Designing a minibinder against an Auritidibacter PKD domain-containing protein

The target was a PKD domain-containing protein from Auritidibacter, possibly just one domain of it, with this sequence: MEVEPGQISTDRGGFGLIRAHTNFFVDSTETQVFEEQMFGRSVRVEMEPFRYEWDYGDGTSRTTSVGGYATEVFNDETPTSHVYDDTGQFQVNLTTHYRGTYQVEGMASRPIPGTLALDADPVTADIWRAETRNVSGPCDEARTNWGC

The starting design was a 74-residue minibinder: MPPKYMLVRVEWGGKTVFFLFPTDKDEKIEKDGISVEYIKNPDSDDPDDSEIIINFDPSNPKLGMWYTAGFLSQ

Predicted starting complex, target first:
Amino acid sequence: MEVEPGQISTDRGGFGLIRAHTNFFVDSTETQVFEEQMFGRSVRVEMEPFRYEWDYGDGTSRTTSVGGYATEVFNDETPTSHVYDDTGQFQVNLTTHYRGTYQVEGMASRPIPGTLALDADPVTADIWRAETRNVSGPCDEARTNWGC
Amino acid sequence: MPPKYMLVRVEWGGKTVFFLFPTDKDEKIEKDGISVEYIKNPDSDDPDDSEIIINFDPSNPKLGMWYTAGFLSQ
């Protein structure tokens, strides 16, 4: 029996902009079911994710009860999104906590004592800066200290 | 009279790339592995209401990230 943690997903290949919401979510939050044979009896085990601990790589962390969801709109806030204040490459980590039940054939289902904490593979948030300015002419003609 | 052009500056690490758009039409420019698209808002003459779409891997169009130009001017 081997519980597989959900993995971190992003909407835009891990790219984002400073001061915008960058969305991270878990690709699977389904309960995992296992059947084992122990001492001649069938045992059914169910492992349910119930808590998500996010480390966004910039000193910020968050604990959520949900894994989040994909968005179609960039810069959309979700329960698991994050806003970075600096450009850079940030390593995002997720720990998913599971609780379980077991049921021996012919008996009632019972809780498994304790919880299981599993880490997803880290992902990189690649955070850029983009800025605009209205100008009166082509960059060559305007020649400003704004880097034309 | 509205400004004639919108200048977009994109910075990544030590790399800086500039894109220049006329404000009166839609245009897409790709250079240095980055694409930027300017889309005029049909309901507004304010260039800051226009859309900017930035894609850092243009071979995959689904990675396009959009904002209003006004958001990026801050």

The site ran along the target strand from D126 to V135 and took in nearby residues, including R12, F15, L17, F74 and W146. All structures and binding effects here came from a prediction model, and none was measured in a lab. Each round mutated the working design, meaning the best variant so far, and was compared with it.

Round 1 paired R9I with Y67Q, and the binder ended up with about the same predicted binding. In its first strand, I9 kept the backbone hydrogen bond to target E131 but lost arginine's salt bridge to it and the packing against target W146. In the sixth strand, Y67 had rested on target L17 and F74, whereas Q67 only grazed target N75. Neither mutation was kept.

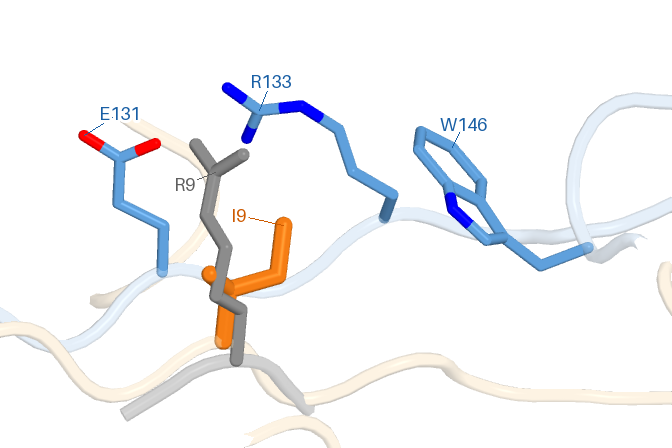
R9I is shown near target E131, R133 and W146, with the old side chain gray, the new one orange and target residues blue. Only one of the repeated predictions is pictured each time, with dashes for its possible hydrogen bonds; the description keeps to bonds found in a majority of the models.

According to the model, I54M with Y67F in round 2 likely diminished binding severely. The binder's I54, in the fifth strand, had only brushed target A130, while Y67 had covered target L17 and F74. The variant could not be placed reliably, and the blame could not be assigned to either mutation alone.

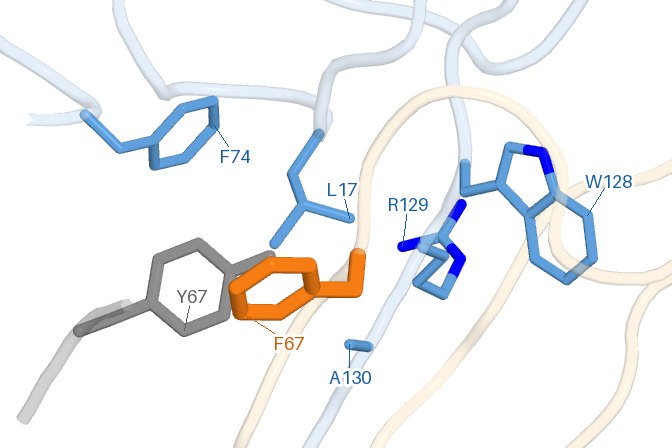
Y67F is laid onto the earlier pose, near target L17, F74 and A130.

The F56M variant in round 3 was predicted to be a far weaker binder than the working design. From a binder loop, F56 had packed against target F15, L17 and W128. Methionine gave no trustworthy pose, which suggested that a flexible chain was a poor substitute for a flat ring on this hydrophobic patch.

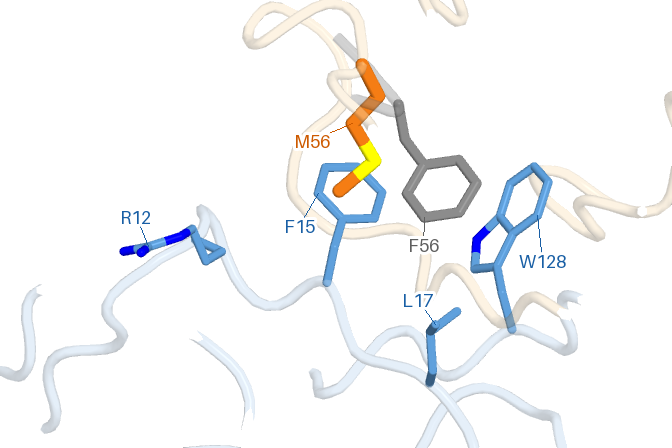
F56M is laid onto the earlier pose, near target F15, L17 and W128.

As for P3I in round 4, the binder ended up binding far worse in the model. P3, in the loop before the first strand, had touched target N134, and the variant had no dependable placement. That small contact hardly explained the drop, though proline's rigidity may have mattered.

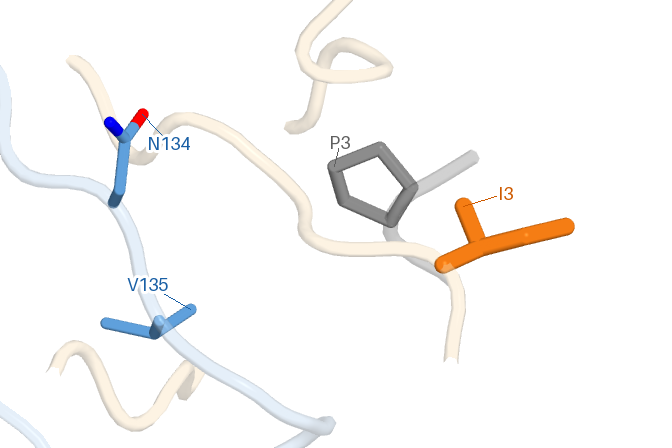
P3I is shown beside target N134 and V135.

From what the model said, L63N with W66R in round 5 likely enhanced binding. At loop position 63, asparagine kept leucine's contact with target R12 and added a hydrogen bond to the backbone of target G13. In the sixth strand, W66 had leaned on target V73, while R66 scarcely reached target F74. Elsewhere, binder W12, P47 and D57 picked up target G88, N134 and F15, respectively. The new hydrogen bond plausibly helped, but neither mutation was tested alone. Both entered the working design.

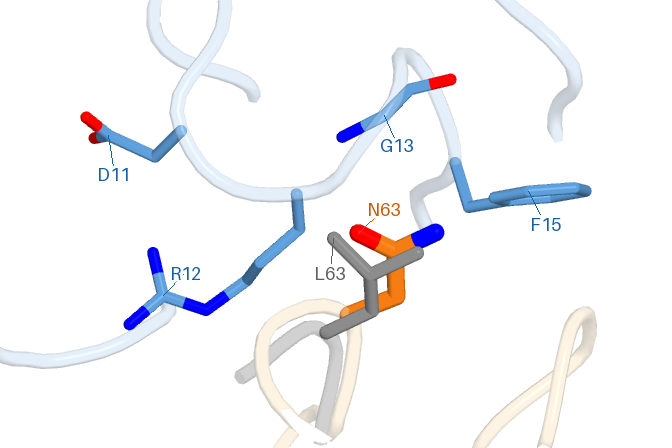
L63N is shown with target D11, R12, G13 and F15.

Round 6's M65K variant was a much weaker binder by prediction. In the sixth strand, M65 had nestled among target R12, F15, G16, L17 and F74. Lysine yielded no reliable pose, probably because its charge suited neither the nonpolar surface nor the neighboring arginine.

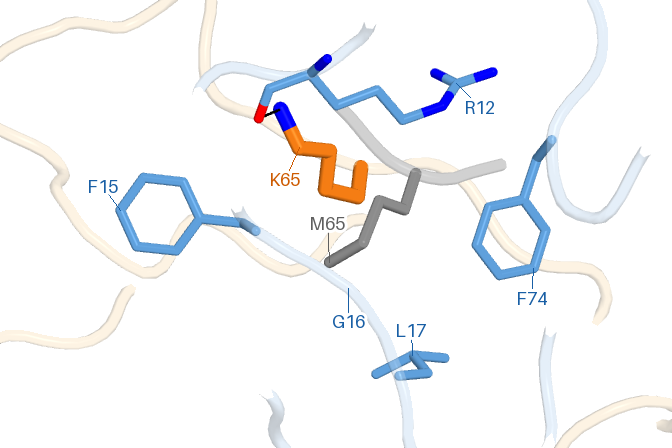
M65K is shown among target R12, F15, G16, L17 and F74.

With M65F in round 7, modelled binding ended up worse. Phenylalanine kept most of methionine's partners but lost target L17, and binder F71 shifted from target A20 to F74. Being hydrophobic was apparently not enough, and a rigid ring may have fitted less closely.

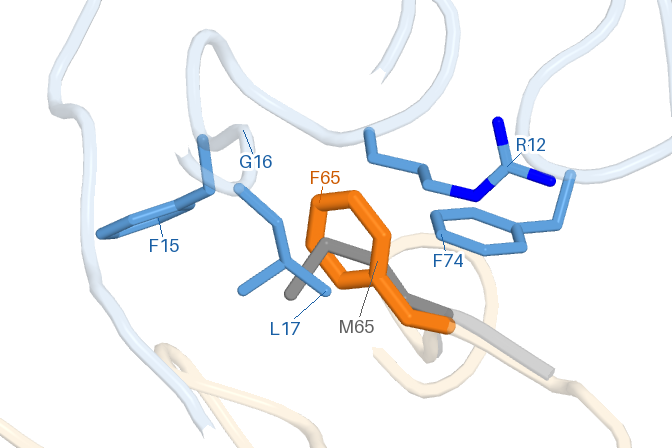
M65F is shown with target R12, F15, G16, L17 and F74.

The model indicated that M65W in round 8 likely diminished binding greatly. Tryptophan reached target D11 and hydrogen bonded to the backbone of target F15, but gave up G16 and L17. Binder F56 also lost target L17, binder D57 lost target F15, and binder N63 lost its bond to target G13. The bulky ring seemed to disturb its neighbors, and M65 stayed.

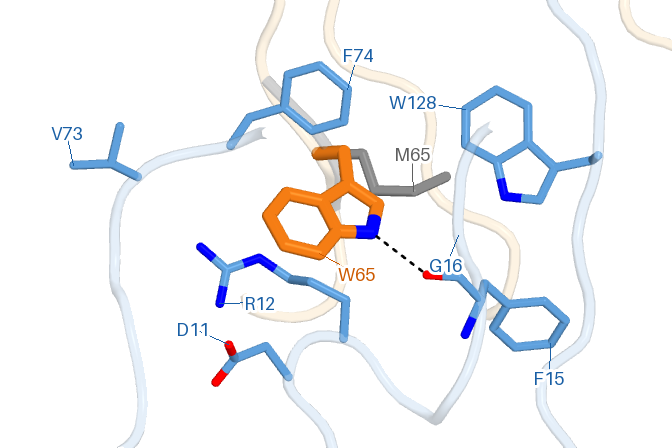
M65W is shown near target D11, R12, F15, G16 and F74.

The W12R variant of round 9 was a stronger predicted binder than the working design. In the binder's first strand, tryptophan had packed against target G88, Q89 and W128 and hydrogen bonded to target D126. Arginine preserved that packing and formed a salt bridge with D126, while binder V10 and K15 gained target A130 and W128, respectively. Its long stem and positive tip probably suited a spot with an acid beside an aromatic ring. W12R was carried forward.

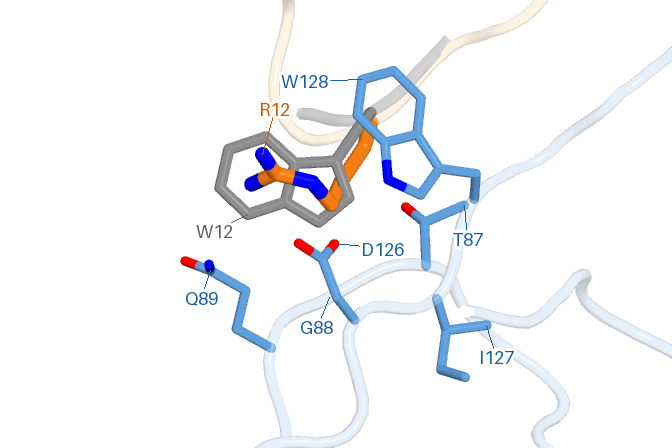
W12R is shown with target G88, Q89, D126 and W128.

As for D48H in round 10, the binder was predicted to bind about as well as before. Either side chain hydrogen bonded from this loop to target N134, so the negative charge seemed unnecessary. D48 stayed.

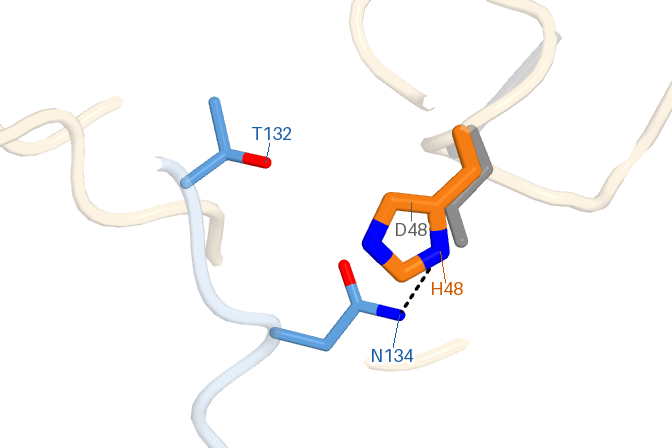
D48H is shown near target T132 and N134.

Going by the model, R9L in round 11 likely had no effect on binding, and it was not kept. Like isoleucine earlier, leucine retained the backbone bond to target E131 while losing the salt bridge and the contact with target W146. Strand pairing apparently mattered more here than the side chain.

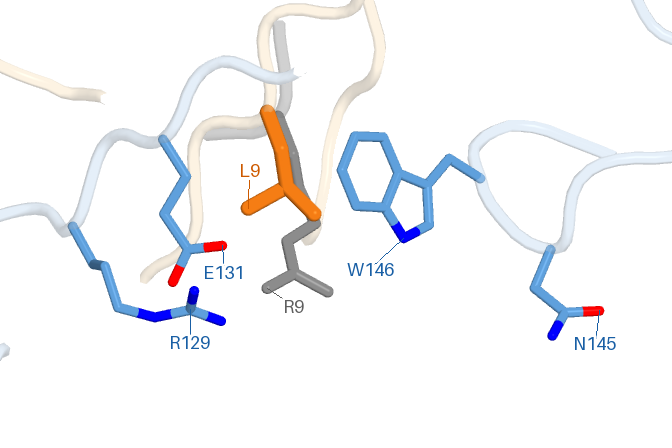
R9L is shown with target R129, E131, N145 and W146.

Round 12's Y67M variant was computed to be a stronger binder and became the working design. Methionine lay against target L17 and F74 just as tyrosine had, and binder Q74 lost touch with target W146. The contacts did not explain the gain, although a flexible nonpolar chain may have settled more comfortably there.

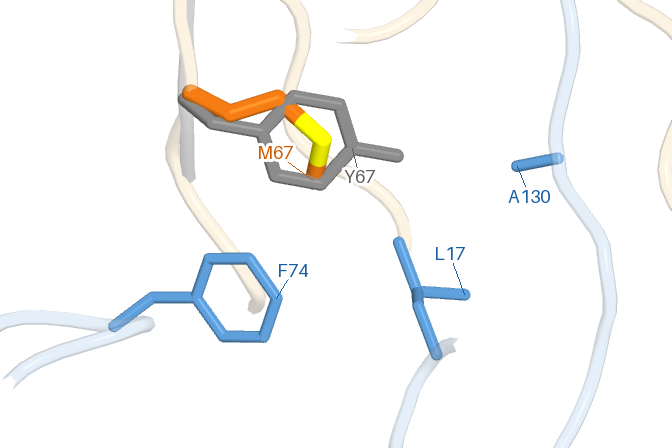
Y67M is shown beside target L17, F74 and A130.

With F56H in round 13, the binder ended up with worse predicted binding. Histidine held on to target F15 and W128 but not L17. Binder V10 also lost target A130, and the binder's R12 lost target G88 and Q89. Together with F56M, this suggested that the position needed both a ring and strong hydrophobic character.

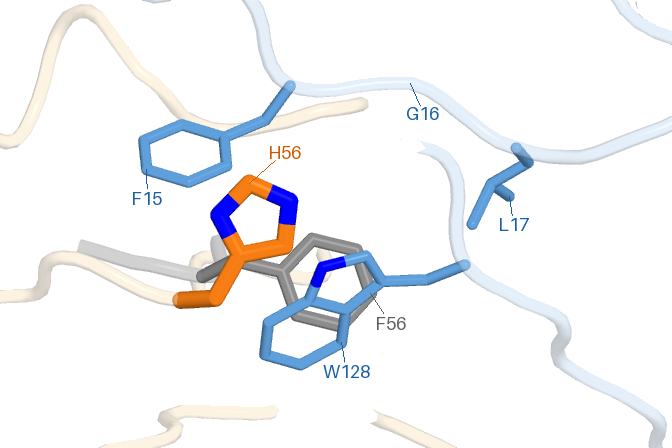
F56H is shown with target F15, G16, L17 and W128.

The model suggested that E11Y in round 14 likely left binding unchanged. Tyrosine dropped the salt bridge to target R129 but kept the backbone bond to it, echoing position 9 on the same binder strand. E11 was retained.

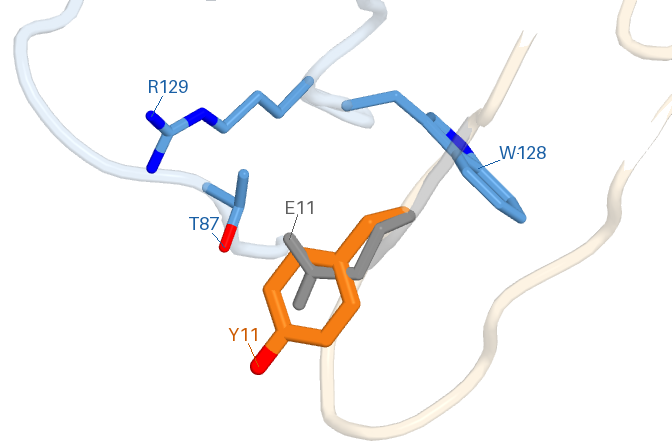
E11Y is shown near target T87, W128 and R129.

The variant with L7E and D57N in round 15 was no different from the working design in predicted binding. In the first strand, E7 kept leucine's backbone bond to target R133 and its contact with W146. It added a salt bridge to R133, packing against target N145, and hydrogen bonds to the backbone of target W146 and G147. Binder loop residue 57 touched target F15 either way. The cost of stripping water from glutamate may have offset the new bonds, and the pair was dropped.

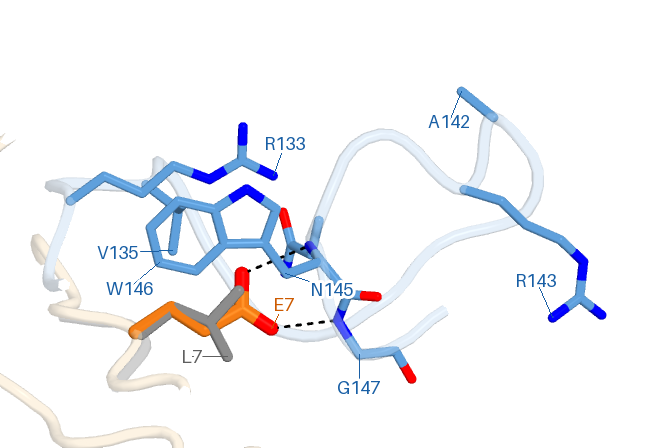
L7E is shown with target R133, N145, W146 and G147.

As for I34V with L72H in round 16, computed binding ended up about the same. In the fourth strand, the shorter valine almost lost isoleucine's contact with target W128. In the binder's tail, L72 had packed along target A130 to T132 and hydrogen bonded to T132, whereas H72 only skimmed them. Binder S73 moved its hydrogen bonding from target T132 to A130, perhaps compensating. Neither mutation was kept.

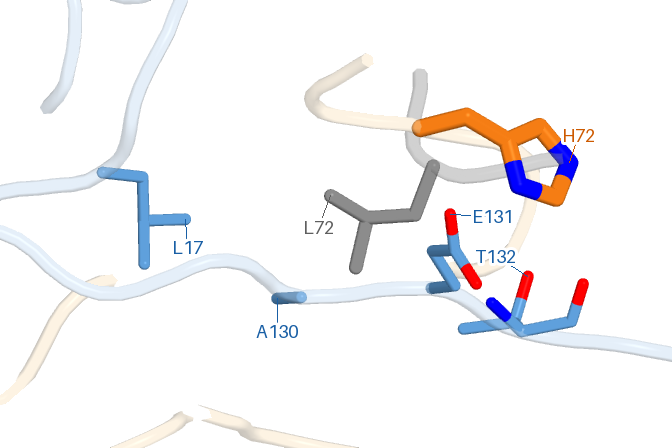
L72H is shown near target L17, A130, E131 and T132.

From what the model said, Y5E in round 17 likely made no difference to binding. Glutamate lost the ring's packing against target G137 and P138, but the first strand's backbone bond to target V135 survived and apparently sufficed. Y5 stayed.

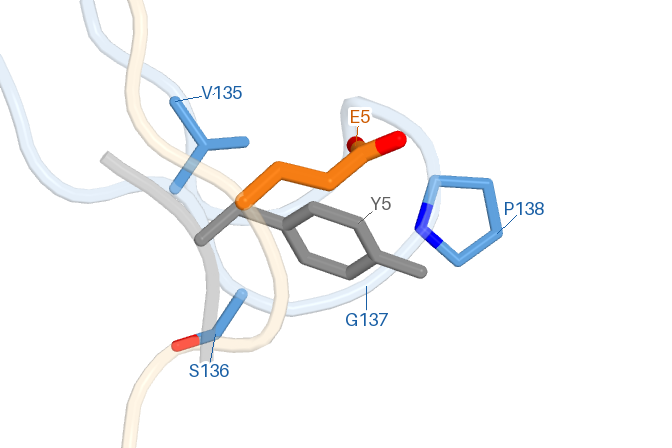
Y5E is shown with target V135, S136, G137 and P138.

The P47L variant in round 18 matched the working design in predicted binding and was set aside. Leucine touched target N134 from its loop as proline had. Binder A69 and Q74 lost backbone bonds to target T132 at no evident cost.

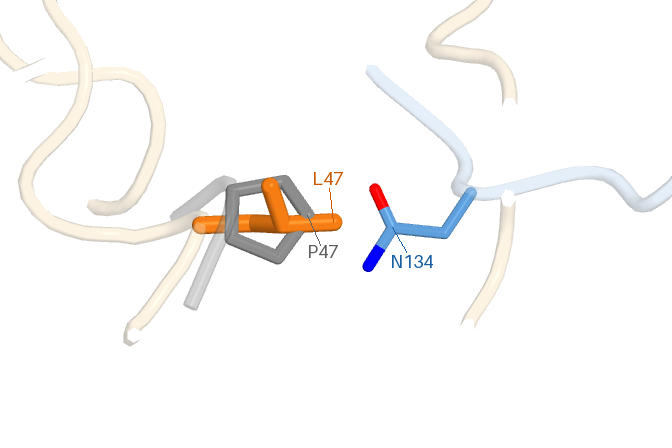
P47L is shown beside target N134.

With G64Q in round 19, the binder was again expected to bind about as well as before. This loop residue hydrogen bonded to target R12 through its backbone, which glutamine could also do. G64 remained.

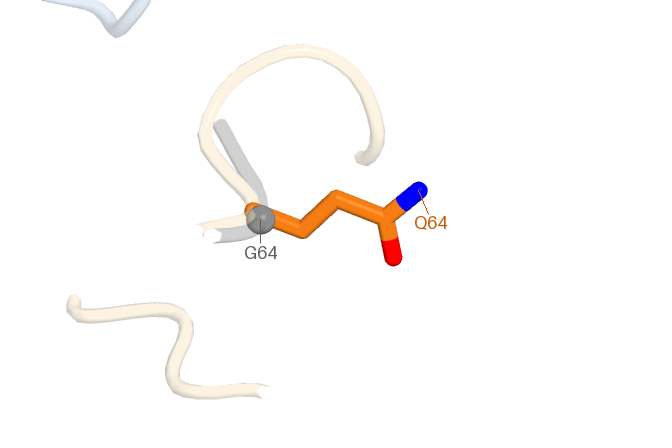
G64Q is shown with no target residue close enough to be drawn.

The best design overall carried W12R, L63N, W66R and Y67M. It was predicted to bind far better than the start, with a confidently modelled interface: MPPKYMLVRVERGGKTVFFLFPTDKDEKIEKDGISVEYIKNPDSDDPDDSEIIINFDPSNPKNGMRMTAGFLSQ

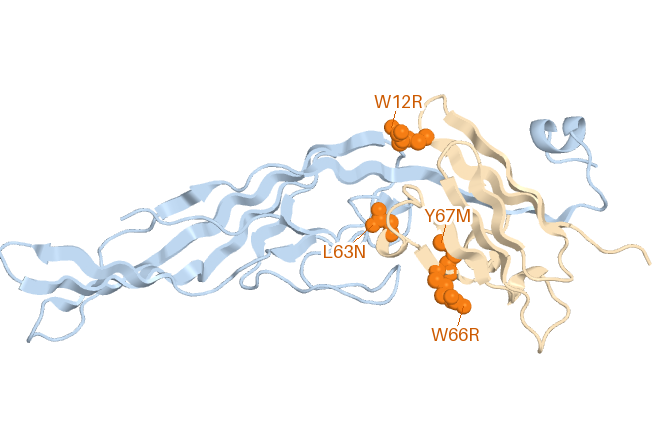
The whole final complex is shown with the target pale blue, the binder pale orange and side chains that differ from the start as orange spheres.

For this target, the predictions favored a binder strand whose positions 5, 7, 9 and 11 paired through the backbone with target V135, R133, E131 and R129. Those positions tolerated the side chains tried, and variants that gained or lost salt bridges there fared about the same. Binder position 12 was more selective, preferring arginine to tryptophan beside target D126 and W128.

On the hydrophobic patch formed by target F15, L17, F74 and W128, the predictions favored phenylalanine at binder position 56 and flexible, nonpolar methionines at 65 and 67, with N63 and R66 as a pair nearby. They argued against a positive charge or a ring at 65, methionine or histidine at 56, isoleucine in place of P3, and the combination of I54M with Y67F.